Scientist: How does a nanobody hold a surface that mixes glutamates with tryptophans and a methionine, where polar groups need partners and greasy ones need cover? That is the problem at this site, a strand and its neighboring helices on a group-specific protein from Bacillus.

The target sequence is MAVYFVSYKLFKTPNYYNALHETLQSYEAWMYHQDTTLLLYTKESSKEIYNKLKPCIDDEDSLLIFRVRNDKEGWLAPESWEWINSAFDTKL

The starting nanobody is QVQLQESGGGLVQAGGSLRLSCAASGGISSFKALAWFRQAPGKAREFAAGIFVVSGTTDYEDSVKGRFTISRDNAKNTMYLQMNSLKPEDTAVYYCAAIDKGYFIKGHWERLVDYWGKGTQVTVSS

This is the structural model for those sequences.
Amino acid sequence: MAVYFVSYKLFKTPNYYNALHETLQSYEAWMYHQDTTLLLYTKESSKEIYNKLKPCIDDEDSLLIFRVRNDKEGWLAPESWEWINSAFDTKL
Amino acid sequence: QVQLQESGGGLVQAGGSLRLSCAASGGISSFKALAWFRQAPGKAREFAAGIFVVSGTTDYEDSVKGRFTISRDNAKNTMYLQMNSLKPEDTAVYYCAAIDKGYFIKGHWERLVDYWGKGTQVTVSS
């Protein structure tokens, strides 16, 4: 399992992106930080994630995917940290 | 204060159908996800069906897949569970549940629940 940081910017109305959200919510675990930034927990590679998400967005949109390691700091609600720490410990 | 109220439970013969309803005092459209759980006699409360409010994406426990359908009617502020082809093993107290968290863990719906309903009894006779 790996943790991925996913960020996107979407220029069309929300109804255009049902397939994007359905695809993101099909993953085994995920956590939104803000409206357009989330963490994914998956065995897939960044290329496999990209191949699933890219068809769900418009050519004018942006999509960024990074695999992240357990080197993190931040100021978040305790339940968000519980999720993040459990993901890196593979205890999700 | 959020209050969830189930209705539609009762006694039904095996092979029959029931539709459960869940109403929320503040409406259902503000939650991130909604779910049905069930608790059979002497067992832990377990996930049956869930729905993400915005996307409409559903998830089902394997033993109910194809027989149960979760849905919602935002105009009536009501979530439904349509239960078809009922078996005696479906006998349980059924709880509606609401989730306001911004994260998800598949197979762990019970950890995500913020609000529970009071439960409605479903009894399936053989």

Colleague: The structures and binding effects here are computed, not measured, and may be mistaken. Numbering runs sequentially along each chain, without an antibody scheme. The binder's CDR2 loop lies by target Glu22, Gln25 and Trp30, while its CDR3 pairs with the target strand through backbone hydrogen bonds.

Scientist: How does binding shift, if at all, with Phe52Ile in the binder?

Colleague: It shifts upward in the prediction, so this becomes the parent sequence. Phe52, in CDR2, packs against target Gln25 and Trp30, which isoleucine only grazes. However, binder Val54 gains contact with Glu22 and Gln25, and binder Ser55 moves its hydrogen bond to Gln25's backbone. Perhaps a smaller side chain lets the loop settle.

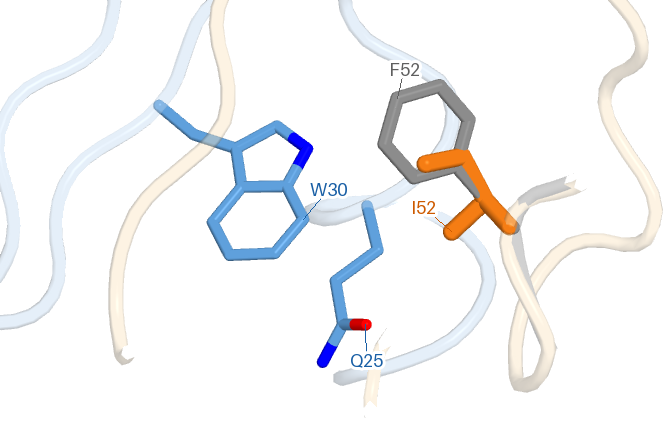
Phe52Ile by target Gln25 and Trp30, with the old binder laid onto the new pose, the old side chain gray, the new orange and target residues blue. In every panel, a dashed line is a polar contact in that particular model; a bond that most other predictions lack is treated as absent in the text.

Scientist: Judge Tyr103Thr+Lys106Pro: does binding drop?

Colleague: Yes, it is predicted to drop, and no reliable pose emerges. In the parent's CDR3, Tyr103 rests on target Met31, Glu79 and Trp83, while Lys106 makes a salt bridge and a backbone hydrogen bond with Glu28. Threonine offers less surface, and proline lacks both charge and a backbone NH. Either could be responsible.

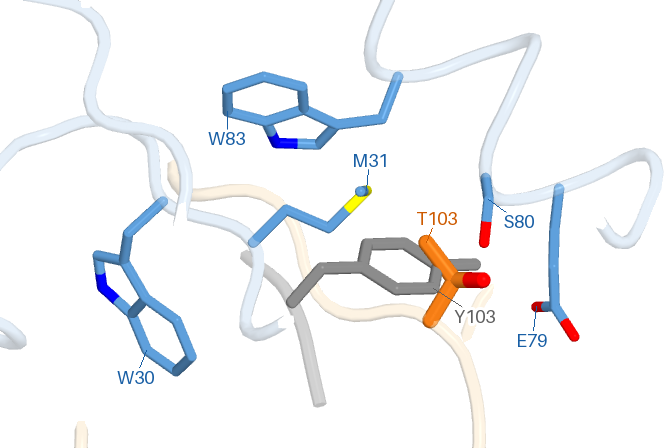
Tyr103Thr laid onto the earlier pose, near target Met31, Glu79 and Trp83.

Scientist: Would Ser55Gln+Phe104Met strengthen the grip?

Colleague: No, the predicted grip weakens greatly, leaving the placement uncertain. Ser55 in CDR2 fits against target Glu22, Gln25 and Ser26. Phe104 in CDR3 lies on Glu28 and Trp30, and its backbone bonds to Trp30 and Trp83. Crowding by glutamine and loss of the ring are both plausible causes.

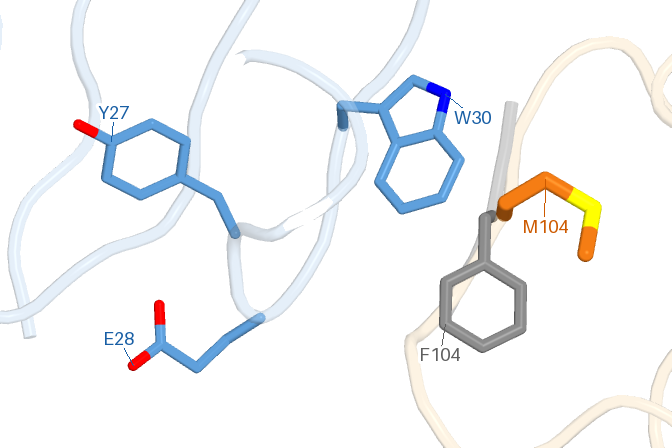
Phe104Met near target Tyr27, Glu28 and Trp30.

Scientist: Does Phe104Ser cost us anything?

Colleague: Yes, much of the predicted binding is lost, along with any dependable pose. Serine could still offer the backbone bonds, but it cannot cover target Trp30 as phenylalanine does. I infer that the side chain matters too.

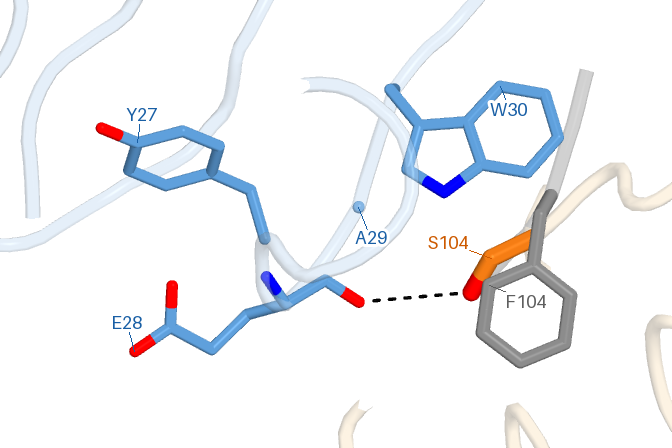
Phe104Ser near target Glu28, Ala29 and Trp30.

Scientist: Would swapping the parent sequence for Ser55Arg improve our hit?

Colleague: No, it is a large predicted setback, with no trustworthy pose. Arginine might seem to suit target Glu22, but it replaces a small residue tucked against the helix and bonded to Gln25's backbone. Limited room would fit both this and the earlier glutamine variant.

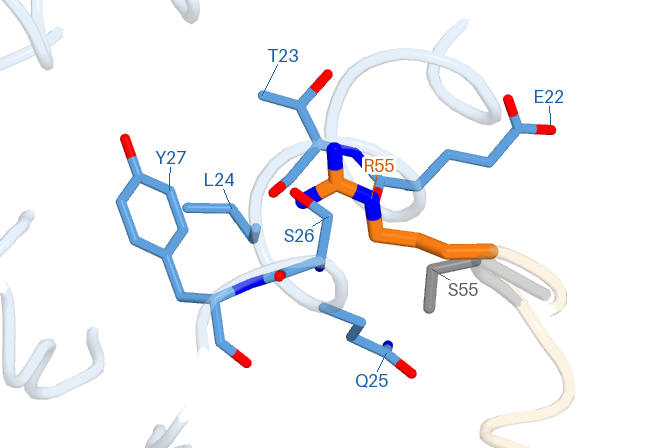
Ser55Arg laid onto the earlier pose, near target Glu22, Gln25 and Ser26.

Scientist: Which way does Thr57Asn+Gly102Asn move binding?

Colleague: Sharply upward, by prediction, and both mutations enter the parent sequence. In CDR2, Thr57 hardly reaches the target, whereas Asn57 touches Glu22 and hydrogen-bonds to the backbones of Glu22 and Gln25. In CDR3, Asn102 keeps glycine's backbone pairing with target Tyr32 and adds a side-chain bond to that backbone. Binder Ile52 also closes onto Gln25 and Trp30, though Val54 and Ser55 give up their earlier gains. Short amides suit exposed backbone, but this trial cannot divide the credit.

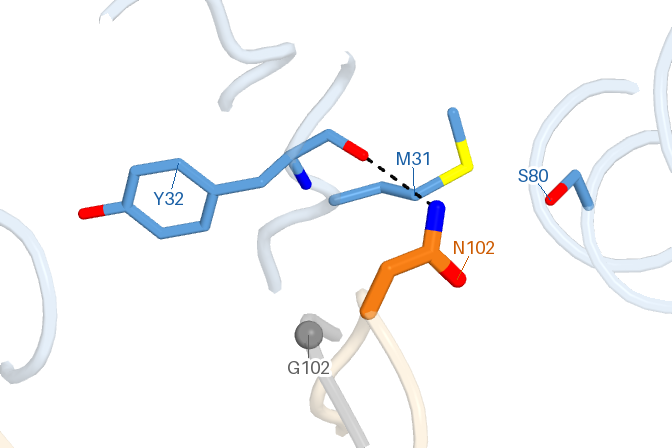
Gly102Asn near target Met31, Tyr32 and Ser80.

Scientist: Does binding fall with Ile105Val?

Colleague: No, predicted binding holds steady, and the parent sequence stays. This CDR3 isoleucine contacts target Trp83 and Leu92, while valine contacts Ala29 and Leu92. One hydrophobic contact apparently substitutes for another.

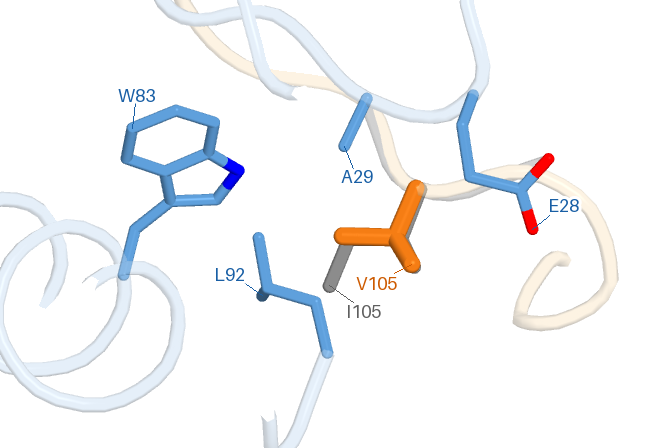
Ile105Val near target Ala29, Trp83 and Leu92.

Scientist: Would Tyr103Asp tighten the hold?

Colleague: No, the modelled hold loosens. Aspartate keeps contact with target Met31 but leaves Glu79 and Trp83, hydrogen-bonding to His33 and Ser80 instead. The pose shifts, with CDR3 forming new backbone bonds to Tyr32 and Gln34 while CDR2 loses packing on the helix. The added bonds seem not to repay the lost packing.

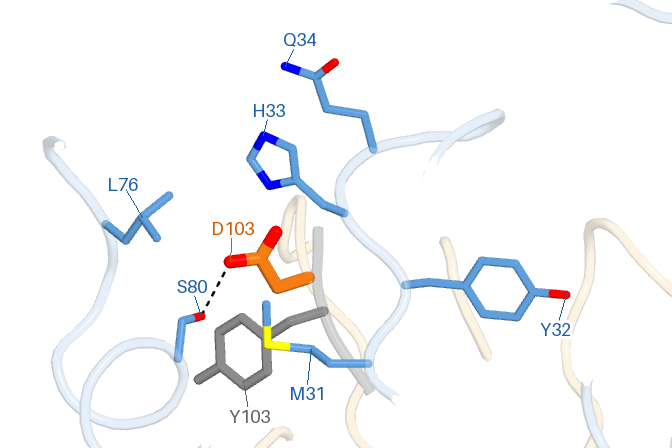
Tyr103Asp near target Met31, His33 and Ser80, with the old binder laid onto the new pose.

Scientist: Is there a price for Tyr103Phe+Phe104Leu?

Colleague: Yes, a steep one in predicted binding. Yet Phe103 still meets target Met31, Glu79 and Trp83, and Leu104 retains both packing and backbone pairing with Trp30. The contacts don't explain the loss or say which mutation causes it.

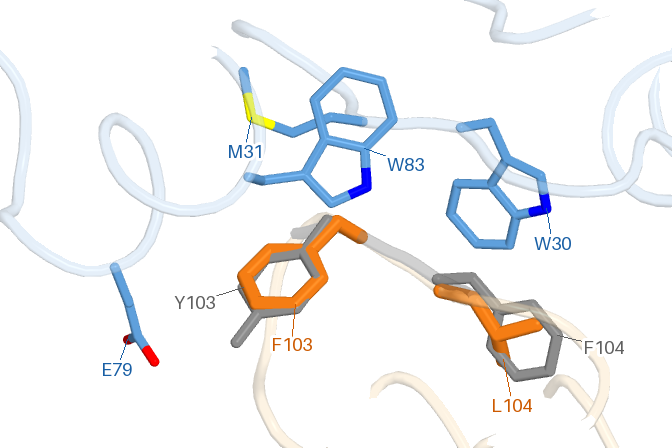
Tyr103Phe+Phe104Leu near target Trp30, Met31, Glu79 and Trp83.

Scientist: Would Lys101Arg improve on the parent sequence?

Colleague: No, it is a predicted setback. Lys101, in CDR3, only brushes target Glu79, and arginine makes no lasting contact despite keeping the charge. So small a contact change leaves the reason unclear.

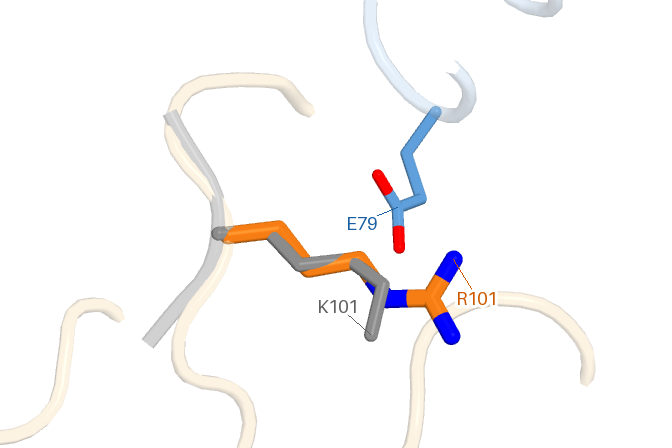
Lys101Arg near target Glu79.

Scientist: How does binding respond to Tyr103Gly+Ile105Pro?

Colleague: The prediction shifts far downward, and no convincing pose remains. Glycine removes the ring lying on target Met31, Glu79 and Trp83. Proline replaces the side chain on Trp83 and Leu92 and constrains the backbone beside the paired strand. Lost packing and a distorted loop could both contribute.

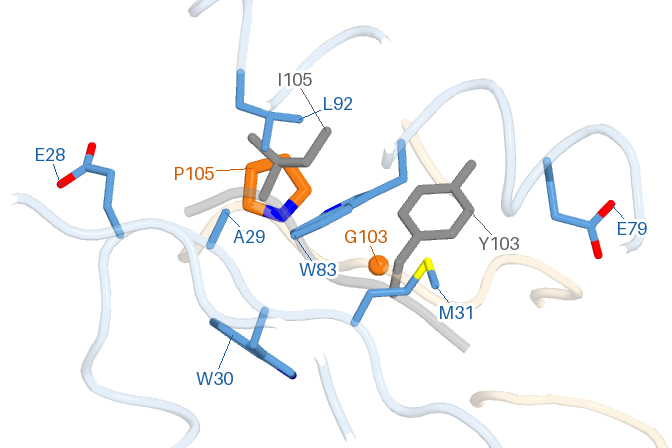
Tyr103Gly+Ile105Pro near target Met31, Glu79, Trp83 and Leu92.

Scientist: Judge Asn57Ser+Lys101Arg: does binding decline?

Colleague: Yes, predicted binding drops heavily. Neither new residue holds a contact. Asn57's bonds to the target backbone at Glu22 and Gln25 vanish, and binder Ile52 and Ser55 lose packing. Lys101Arg alone does less harm, suggesting that serine is too short to anchor CDR2 here.

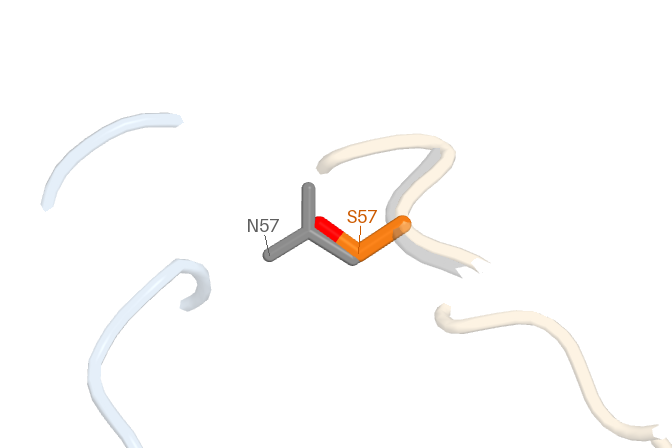
Asn57Ser with the old binder laid onto the new pose and no target residue close enough to draw.

Scientist: Would Ile52Leu strengthen the grip?

Colleague: Yes, it strengthens predicted binding, and the parent sequence now carries Leu52. Both residues pack against target Gln25 and Trp30, and binder Asn57 actually loses its bond to Gln25's backbone. Leucine branches farther from the main chain and may fit better, but the contacts don't show why.

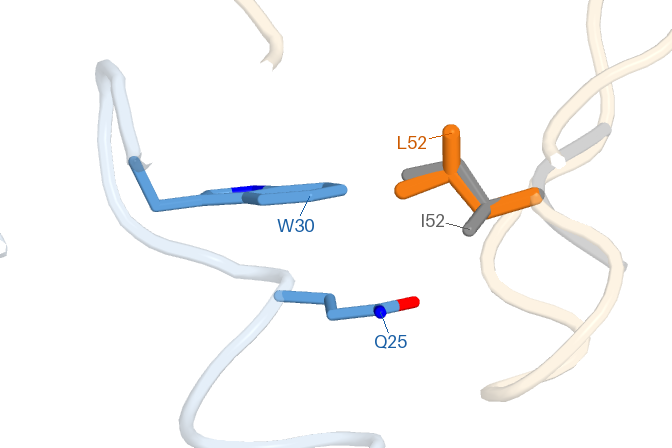
Ile52Leu beside target Gln25 and Trp30.

Scientist: Does Tyr103Phe+His108Leu cost any binding?

Colleague: No cost is predicted, nor any gain, so the parent sequence stands. Phenylalanine keeps tyrosine's contacts with target Met31, Glu79 and Trp83, and neither residue at CDR3 position 108 engages the target steadily. The hydroxyl looks dispensable, which casts suspicion on Phe104Leu in the earlier pair.

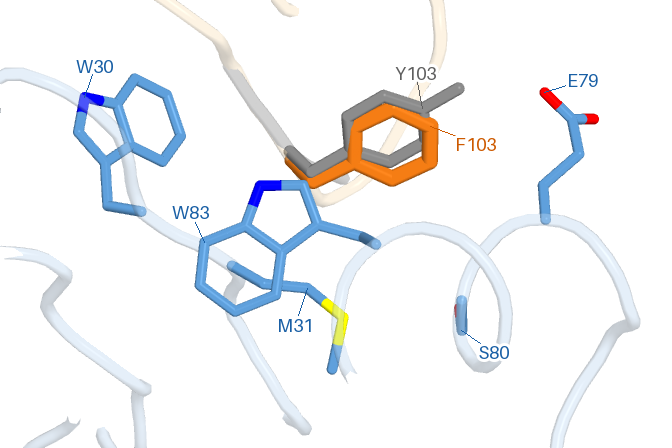
Tyr103Phe near target Met31, Glu79 and Trp83.

Scientist: Would switching to Asn102Leu give us a better hit?

Colleague: No, the predicted setback is large. Leucine preserves the main-chain pairing with target Tyr32 but cannot make asparagine's side-chain bond to that backbone. The two are similar in size, so the polar amide is probably what counts.

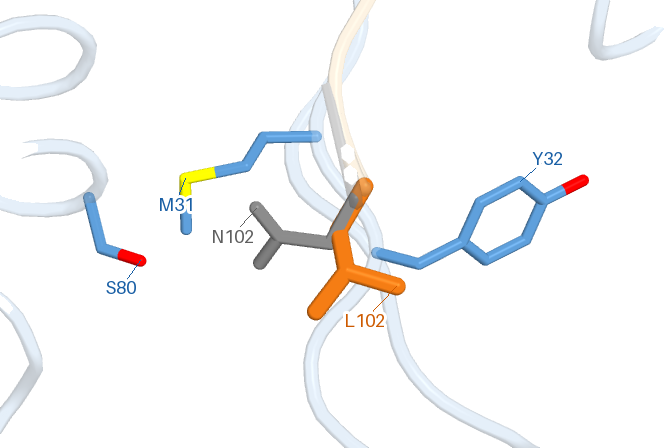
Asn102Leu near target Met31, Tyr32 and Ser80.

Scientist: How does binding shift, if at all, with Leu52Asp?

Colleague: It shifts steeply downward in the prediction. Aspartate scarcely meets target Gln25 and Trp30, and binder Ser55 loses its packing and hydrogen bonds with Gln25. Binder Val54 gains contact with Gln25 and Lys101 forms a salt bridge with target Glu79, without making up the difference. A charge seems ill suited to covering tryptophan.

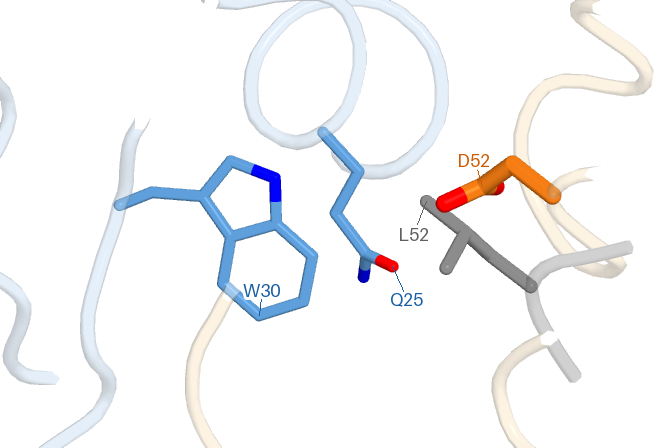
Leu52Asp near target Gln25 and Trp30, with the side chains shown close up.

Scientist: And with Leu52Val, does binding drop?

Colleague: Yes, it is expected to drop. Valine loses target Trp30 and only skims Gln25. The loop rearranges, with binder Val54 gaining packing while Ser55 leaves Glu22 and trades its bonds to Gln25 for one to that residue's backbone. Valine is hydrophobic but probably too short.

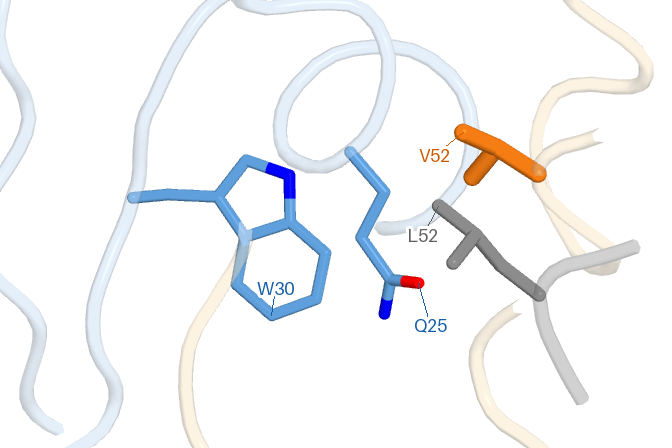
Leu52Val near target Gln25 and Trp30.

Scientist: Would Phe104Met alone firm up the grip?

Colleague: No, it weakens the predicted grip. Methionine keeps the backbone pairing and the packing with target Trp30, so the contacts give no clear cause. A flat, rigid ring may suit tryptophan better, which would also fit the serine and leucine variants.

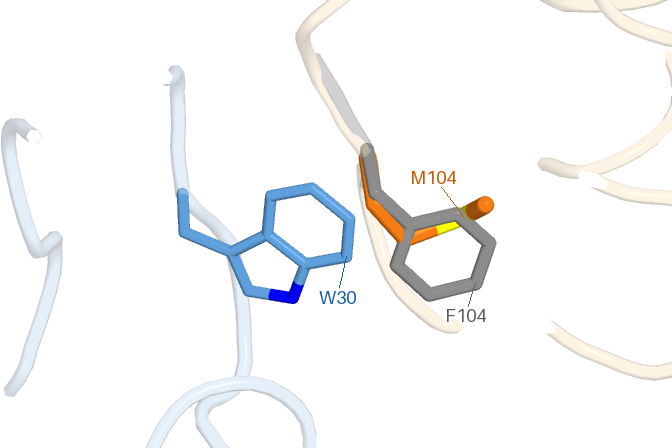
Phe104Met beside target Trp30.

Scientist: Does His108Asp cost us anything?

Colleague: No, predicted binding holds, and the parent sequence is unchanged. Neither histidine nor aspartate makes a stable target contact, so even a negative charge appears tolerated at this CDR3 position.

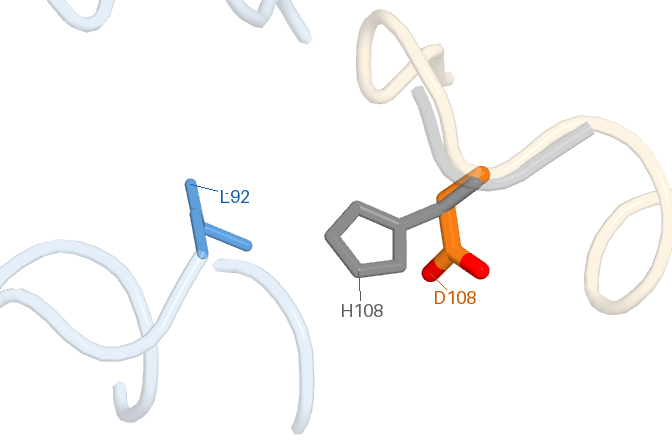
His108Asp with target Leu92.

Scientist: Which design comes out best overall?

Colleague: The one carrying Phe52Leu+Thr57Asn+Gly102Asn. It is predicted to bind far better than the starting nanobody, and its interface is modelled with confidence.

Its sequence is QVQLQESGGGLVQAGGSLRLSCAASGGISSFKALAWFRQAPGKAREFAAGILVVSGNTDYEDSVKGRFTISRDNAKNTMYLQMNSLKPEDTAVYYCAAIDKNYFIKGHWERLVDYWGKGTQVTVSS

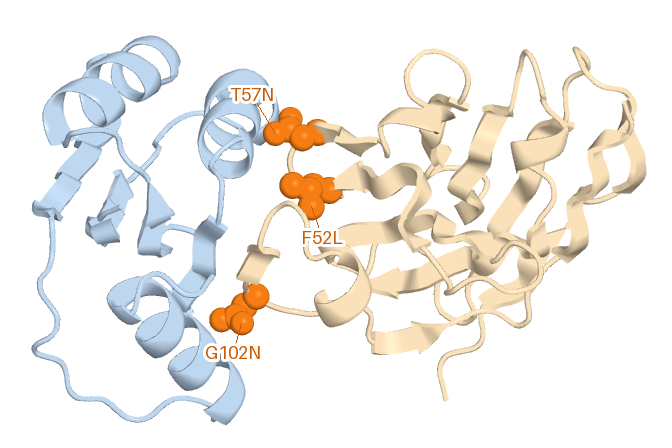
The final complex, with the target pale blue, the binder pale orange and side chains that differ from the start as orange spheres.

Scientist: So what does this target want from a binder?

Colleague: The predictions favor a CDR3 that pairs with the target backbone at Glu28, Trp30 and Tyr32, through binder Lys106, Phe104 and Asn102. Position 102 suits an amide that adds its own hydrogen bond. Position 103 suits an aromatic ring over target Met31, Glu79 and Trp83, position 104 phenylalanine against Trp30, and position 105 isoleucine or valine near Leu92. In CDR2, they favor leucine at 52 against target Gln25 and Trp30, a small serine at 55, and asparagine at 57 reaching Glu22's backbone. Binder position 108 tolerates change.

They disfavor short or charged residues at 52, long ones at 55, leucine at 102 and the loss of either CDR3 ring. Proline in the paired stretch is suspect, although it appears only alongside other mutations. And nearby target glutamates are not reason enough for arginine, which lowers predicted binding at both 55 and 101.